The binder covered a helical face of a DUF1657 domain-containing protein from Clostridium, a largely polar surface interrupted by a glycine, a valine and a phenylalanine. Both the structures and the outcomes were computed, so every effect on binding is a prediction.

Target sequence: MPTGTKLETALASAKGLAADMKTFSLDTDNEQAKQMFNQLASTMDGVEQSLQSRLDFVKQQEPQYNK

Starting nanobody (VHH), numbered sequentially along the chain: EVQLVESGGGVVQPGGSLRLSCAASGFTSDRNLMYWYRQAAGIERELIASIDVFGITEYVDSVKGRFTISRDNSENTMYLQMNSLRAEDTGLYYCARRSFSSDVIDPELRGKIIYWGQGTLVTVSS

The predicted pose of the binder on its target:
Amino acid sequence: MPTGTKLETALASAKGLAADMKTFSLDTDNEQAKQMFNQLASTMDGVEQSLQSRLDFVKQQEPQYNK
Amino acid sequence: EVQLVESGGGVVQPGGSLRLSCAASGFTSDRNLMYWYRQAAGIERELIASIDVFGITEYVDSVKGRFTISRDNSENTMYLQMNSLRAEDTGLYYCARRSFSSDVIDPELRGKIIYWGQGTLVTVSS
Repeated sequence: MPTGTKLETALASAKGLAADMKTFSLDTDNEQAKQMFNQLASTMDGVEQSLQSRLDFVKQQEPQYNK
Repeated sequence: EVQLVESGGGVVQPGGSLRLSCAASGFTSDRNLMYWYRQAAGIERELIASIDVFGITEYVDSVKGRFTISRDNSENTMYLQMNSLRAEDTGLYYCARRSFSSDVIDPELRGKIIYWGQGTLVTVSS
């Protein structure tokens, strides 16, 4: 499996987890849990950014993804 | 208003060194993914280095071991230390940053917009 395809799958998963954490924060009225889920959503946004960076390098170095 | 401004370019002999700076202003998040690109005449812009939100760096093979990307404590200024410069390093150097939620109102645009600086010229000439 090409590395770029695996990275795109991982990026989609990170986006899904970020959305889930945000949803959990909105669904709870426990303030401590709400803070934890908000922090986890922020952390997953960072993971998304890191995966996007790696994908940008891969797309530049592997011309088969330019098609 | 968001802005990226590069500086530090100039003329240098082969084997020499330069340090480029990228000053960022107007962004609502201080810790974001940032890039250096370069463009030689007649060639497409090339991604050469990145520093992610965790401080992890990545480089294209042609600059590994010679170039170092870094960010200051304020995270408003990014640097590219360029050592052992070669003629093929000549080009216009751009800093770049992807937009994310705090900078973009429309969530469908999250991470899709890239902000560019004006570029700073590096000439390696004997």

At the outset, the binder's CDR1 and CDR2 lay across target Gly46, Gln49, Ser50 and Ser53. Binder Tyr35, Leu47, Glu58 and Arg98 gathered around target Asp56 and Phe57, while Arg110 in CDR3 reached target Asp45 and Glu48.

## Mutant 1: positions 58 and 105

The sequence containing p.Glu58Asp/p.Ile105Val was predicted to bind about as tightly as the starting design and was not kept. In CDR2, the shorter Asp58 preserved the salt bridge to target Arg54 and the packing against Phe57. CDR3 position 105 made no lasting target contact with either side chain.

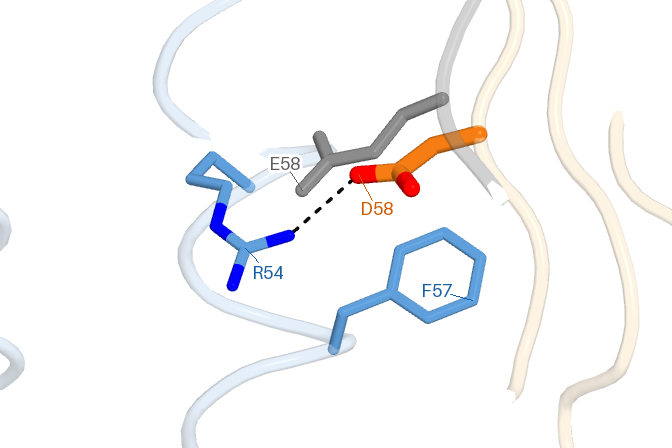
The p.Glu58Asp substitution is shown with target Arg54 and Phe57, with the old side chain gray, the new one orange and target residues blue. Each close-up shows one of several predicted models, with close polar atoms joined by dashes; the description keeps to bonds found in a majority of the models.

## Mutant 2: position 52

When p.Asp52Tyr was made, predicted recognition of the target deteriorated, and the starting design stood. Asp52 in CDR2 had hydrogen-bonded to target Ser50. The mutant could not be placed reliably on the target, so crowding by the large ring was only a possible explanation.

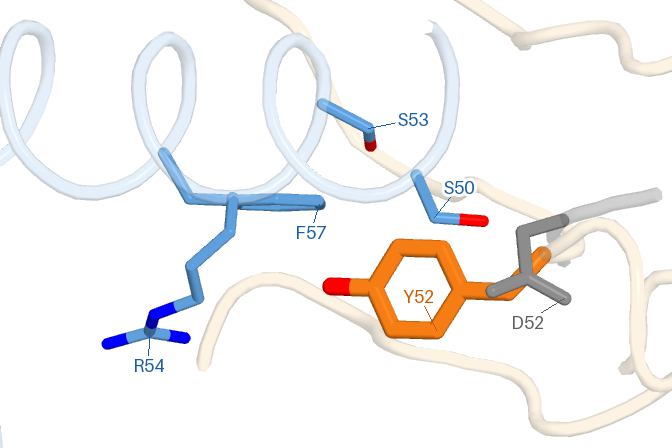
The site of p.Asp52Tyr is shown with target Ser50, Ser53, Arg54 and Phe57.

## Mutant 3: positions 50 and 98

With p.Ser50Met/p.Arg98Lys present, the binder's modeled hold loosened greatly, and the pair was dropped. Binder Ser50 in CDR2 had hydrogen-bonded to target Ser53, while Arg98 in CDR3 had rested against target Gln52 and formed a salt bridge with Asp56. No trustworthy bound structure emerged, and this mutant alone could not separate the substitutions' effects.

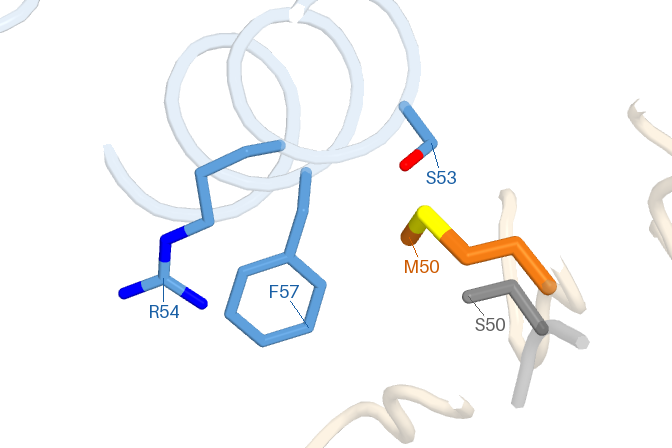
The p.Ser50Met substitution appears with target Ser53, Arg54 and Phe57.

## Mutant 4: positions 58 and 100

Carrying p.Glu58Met/p.Phe100Thr, the binder formed a predicted interaction that roughly matched the starting design's, so neither was retained. Met58 gave up the salt bridge to target Arg54 but lay against Ser53, Arg54 and Phe57, perhaps compensating through packing. In CDR3, Thr100 contacted target Gln49 as phenylalanine had.

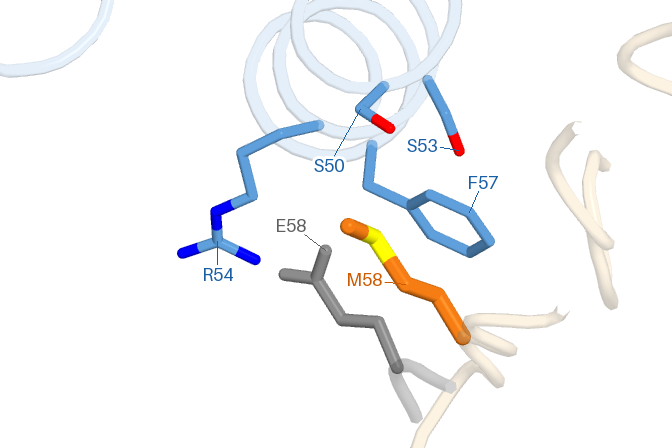
Target Ser50, Ser53, Arg54 and Phe57 are drawn around p.Glu58Met.

## Mutant 5: positions 53 and 100

Following p.Val53Asn/p.Phe100Gln, the complex showed essentially unchanged computed binding, and the starting design remained. CDR2 residue 53 moved its contact from target Gly46 to Gln49, while Gln100 only grazed target Asp45 and Gln49. Binder Arg110 also lost its salt bridge to target Asp45, suggesting that this pairing was dispensable.

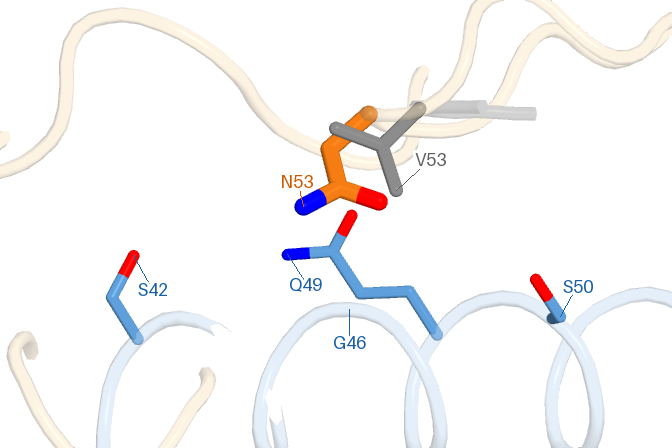
The p.Val53Asn substitution is shown with target Ser42, Gly46, Gln49 and Ser50.

## Mutant 6: positions 31 and 108

The sequence containing p.Arg31Asn/p.Glu108Ala was predicted to bind more tightly and became the best design so far. CDR1 residue 31 only brushed target Gln49 before and after, and CDR3 residue 108 had no stable target contact in either form. Elsewhere, the backbone of binder Val53 gained a hydrogen bond to target Gln49. The benefit may therefore have come from altered seating of the loops, but neither substitution could be credited alone.

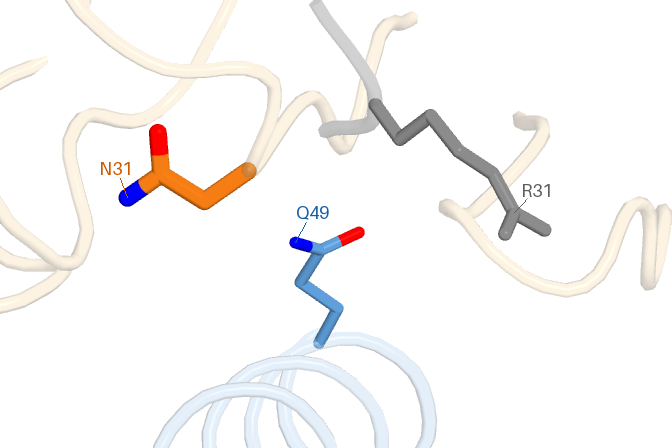
The p.Arg31Asn substitution is shown with target Gln49, the old binder laid onto the new pose.

## Mutant 7: position 98

When p.Arg98Lys was made alone, predicted recognition continued much as in the best design so far, and arginine was kept. Lysine maintained the salt bridge to target Asp56 but lost the packing on Gln52, so the positive charge seemed sufficient. This pointed to Met50 as the likelier cause of mutant 3's large loss, although the backgrounds differed.

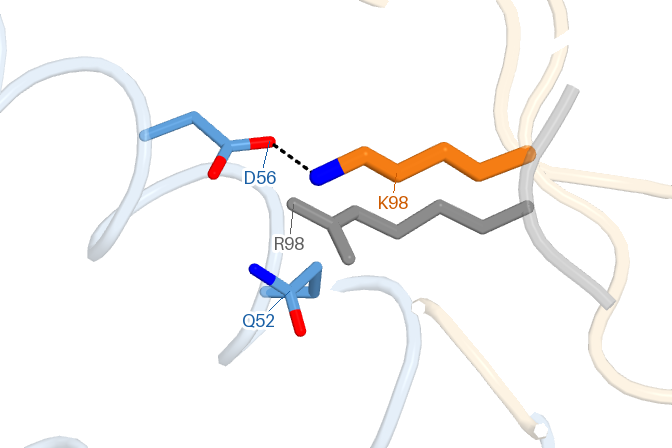
Target Gln52 and Asp56 are drawn beside p.Arg98Lys.

## Mutant 8: position 52

With p.Asp52Gly present, the modeled hold stayed about level, and the substitution was not adopted. Glycine lost the hydrogen bond to target Ser50 and most of the contact with Gln49. Binder Leu33 lost its backbone hydrogen bond to target Gln49, while binder Asn31 gained bonds to target Asp45 and Gln49. Since removing the side chain was tolerated, tyrosine's earlier penalty probably reflected bulk.

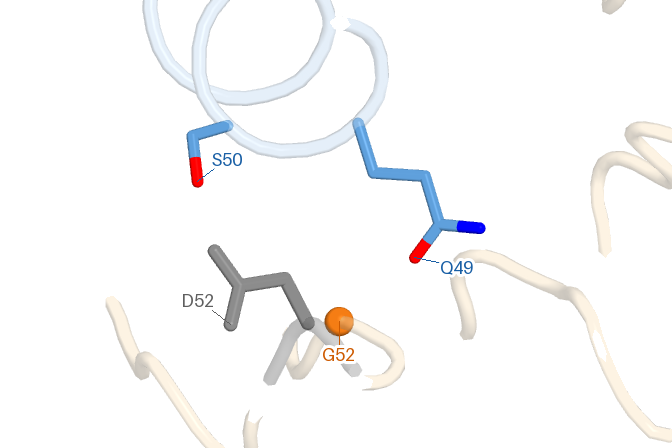
The p.Asp52Gly substitution appears with target Gln49 and Ser50.

## Mutant 9: position 33

Carrying p.Leu33His, the binder formed a weaker predicted interaction than the best design so far, and leucine stayed. Leu33 in CDR1 had nestled against target Gln49, Gln52 and Ser53. Histidine added hydrogen bonds to target Ser53 and the Gln49 backbone but lost the Gln52 contact. Binder Val53 also let go of target Gln49, and binder Lys112 came near the like-charged target Lys15. The added polar bonds apparently did not repay these costs.

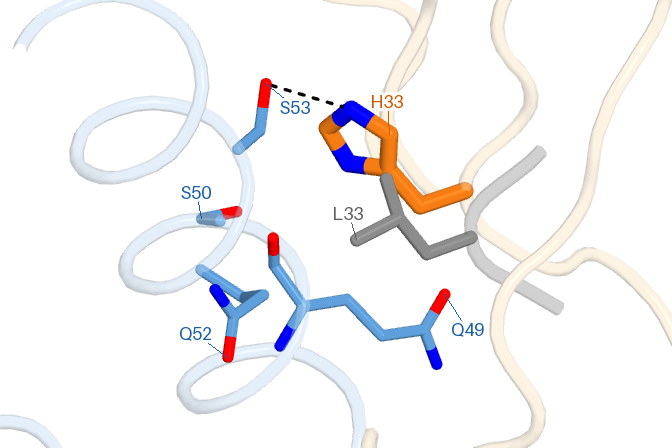
The site of p.Leu33His is shown with target Gln49, Ser50, Gln52 and Ser53.

## Mutant 10: positions 101 and 110

Following p.Ser101His/p.Arg110Tyr, computed binding was about unchanged, and this CDR3 pair was set aside. His101 lost serine's hydrogen bond to target Asp45. Tyr110 merely skimmed target Lys15 and Glu48, giving up a backbone hydrogen bond to Lys15 and salt bridges to Asp45 and Glu48. Those contacts may have contributed little overall, as often happens when polar groups must shed water to pair.

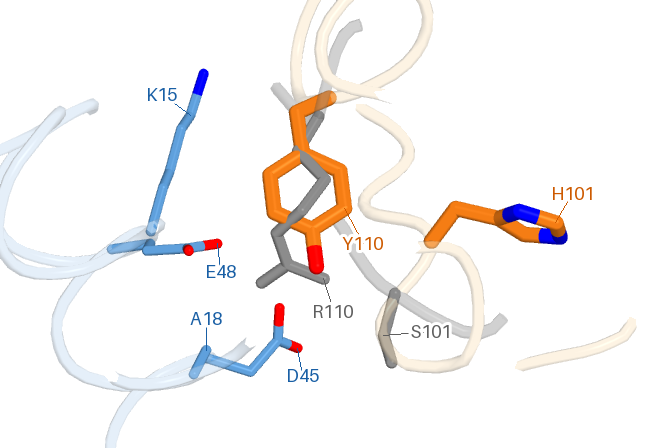
The p.Ser101His/p.Arg110Tyr substitutions are shown with target Lys15, Ala18, Asp45 and Glu48.

## Mutant 11: positions 33 and 53

The sequence containing p.Leu33Asn/p.Val53Tyr was predicted to bind more loosely and was discarded. Asn33 added a hydrogen bond to the backbone of target Gln49 but no longer packed against Gln52 or Ser53. Tyr53 lay on target Gly46 and Gln49 without valine's backbone hydrogen bond. The result fitted a preference for leucine at position 33, though tyrosine could have contributed.

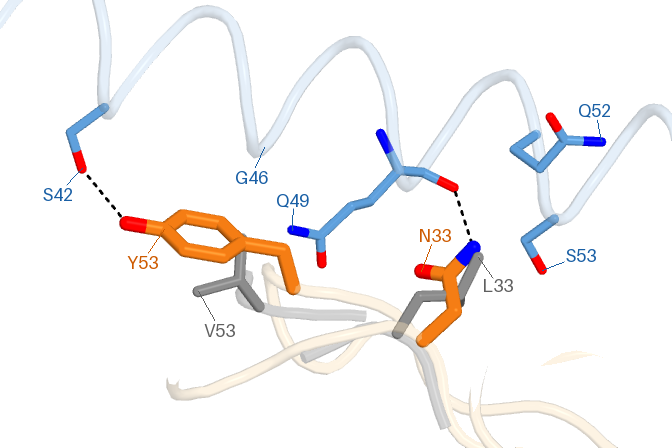
Target Ser42, Gly46, Gln49, Gln52 and Ser53 are drawn with p.Leu33Asn/p.Val53Tyr.

## Mutant 12: position 50

When p.Ser50Gly was made, predicted recognition deteriorated, so serine was retained. Glycine lost the hydrogen bond to target Ser53 and made only glancing contact with Phe57. A backbone bond to target Gln49 disappeared at binder Val53 and appeared at Asn32. Together with the methionine result, this suggested a site suited to a small side chain bearing a hydroxyl.

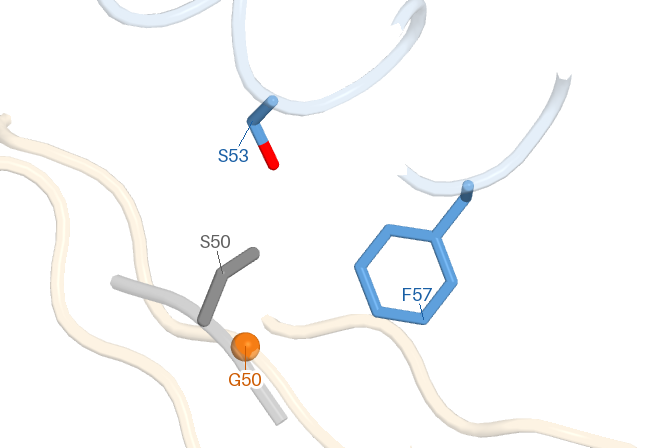
The p.Ser50Gly substitution appears with target Ser53 and Phe57.

## Mutant 13: position 54

With p.Phe54Thr present, the binder's modeled hold was about the same, and phenylalanine was kept. The CDR2 ring had covered target Gly46, which threonine scarcely reached. As in mutant 8, binder Asn31 gained hydrogen bonds to target Asp45 and Gln49 while binder Leu33 lost its backbone bond, a rearrangement that may have offset the lost packing.

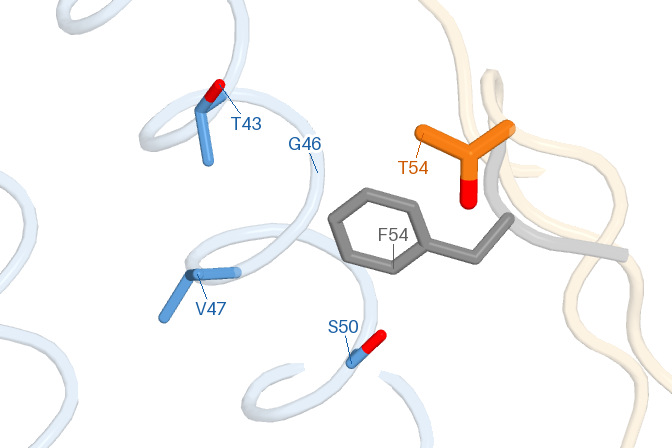
The site of p.Phe54Thr is shown with target Thr43, Gly46, Val47 and Ser50.

## Mutant 14: position 110

Carrying p.Arg110Asn, the binder formed a stronger predicted interaction than the best design so far and replaced it. Asn110 kept the backbone hydrogen bond to target Lys15 and exchanged the salt bridges to Asp45 and Glu48 for hydrogen bonds. Binder Phe100 gained packing against target Asp45. A compact amide may have let CDR3 settle while preserving polar contacts that tyrosine had lost.

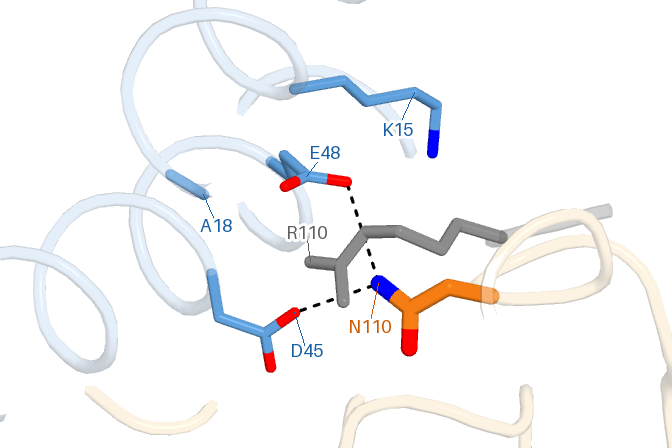
Target Lys15, Ala18, Asp45 and Glu48 are drawn around p.Arg110Asn.

## Mutant 15: position 101

Following p.Ser101Asp, the complex showed improved computed binding, and the substitution was carried forward. The local contact did not explain this, since a hydrogen bond to target Asp45 gave way to neighboring negative charges. Elsewhere, binder Asn31 gained hydrogen bonds to target Ser42 and Gln49. Binder Leu33 lost its backbone bond, and binder Asp52 and Val53 lost packing on target Ser50 and Gly46, respectively. A wider repositioning may have been responsible.

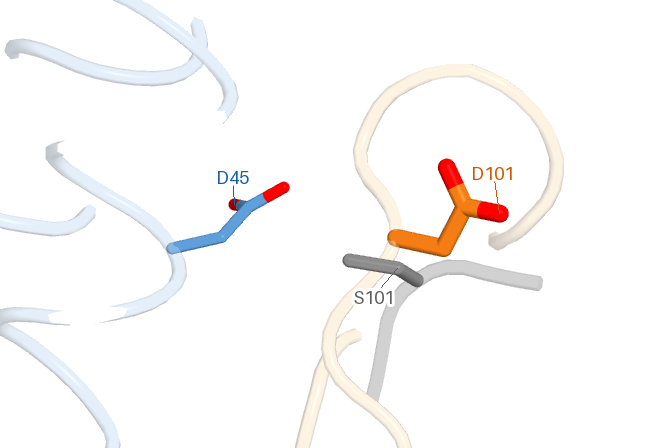
The p.Ser101Asp substitution is shown beside target Asp45.

## Mutant 16: position 59

The sequence containing p.Tyr59Arg was predicted to bind more loosely than the best design so far and was not kept. Either side chain at this CDR2 position made only faint contact with target Phe57, leaving the loss without a direct explanation. Binder Val60 gained packing on target Phe57 while binder Phe54 lost it on target Val47, hinting at a shifted loop.

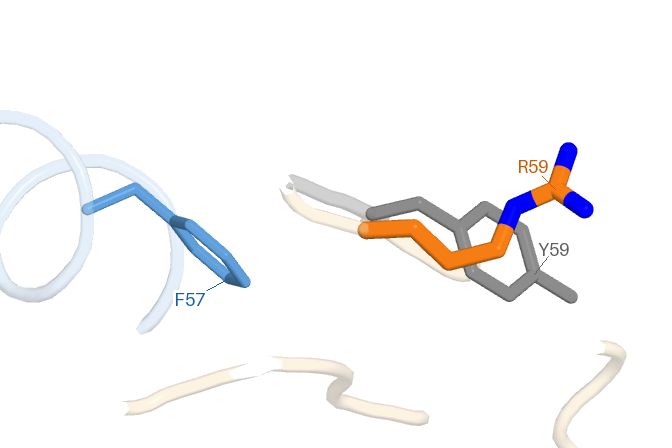
The p.Tyr59Arg substitution appears with target Phe57.

## The overall best design

Mutant 15 was the best overall, carrying p.Arg31Asn/p.Ser101Asp/p.Glu108Ala/p.Arg110Asn. Its predicted binding was far better than the starting design's, and its interface was modeled with confidence.

Final sequence: EVQLVESGGGVVQPGGSLRLSCAASGFTSDNNLMYWYRQAAGIERELIASIDVFGITEYVDSVKGRFTISRDNSENTMYLQMNSLRAEDTGLYYCARRSFDSDVIDPALNGKIIYWGQGTLVTVSS

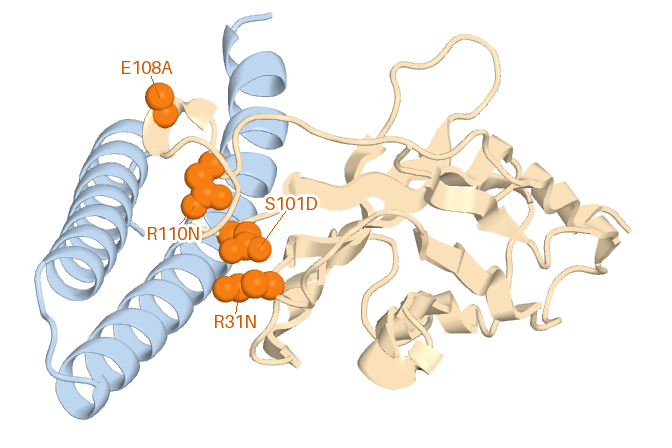
The whole final complex is shown with the target pale blue, the binder pale orange and the side chains that differ from the start as orange spheres.

## What the predictions favored

At the center of the interface, the predictions favored leucine at binder position 33, packed against target Gln49, Gln52 and Ser53, and serine at binder position 50, bonded to target Ser53. The backbone hydrogen bond from binder Val53 to target Gln49 appeared with one gain and vanished in several losses, so it seemed worth preserving.

Target Asp56 was served about equally by arginine or lysine at binder position 98. Binder Tyr35 and Leu47 also contacted that end of the site but were never varied. Near target Asp45, the models preferred a short, neutral asparagine to arginine at binder position 110 and, despite the like charge, aspartate to serine at 101. In the final model, binder Ser102 also bonded to target Asp45, binder Asp103 paired with target Lys22, and binder Asn31, introduced together with Ala108, bonded to target Ser42 and Gln49.

Binder positions 54, 58 and 100 tolerated the replacements tried, the latter two within paired substitutions. The predictions argued against a bulky ring at binder position 52, glycine or probably a long side chain at 50, arginine at 59, and trading the packing of Leu33 for extra hydrogen bonds.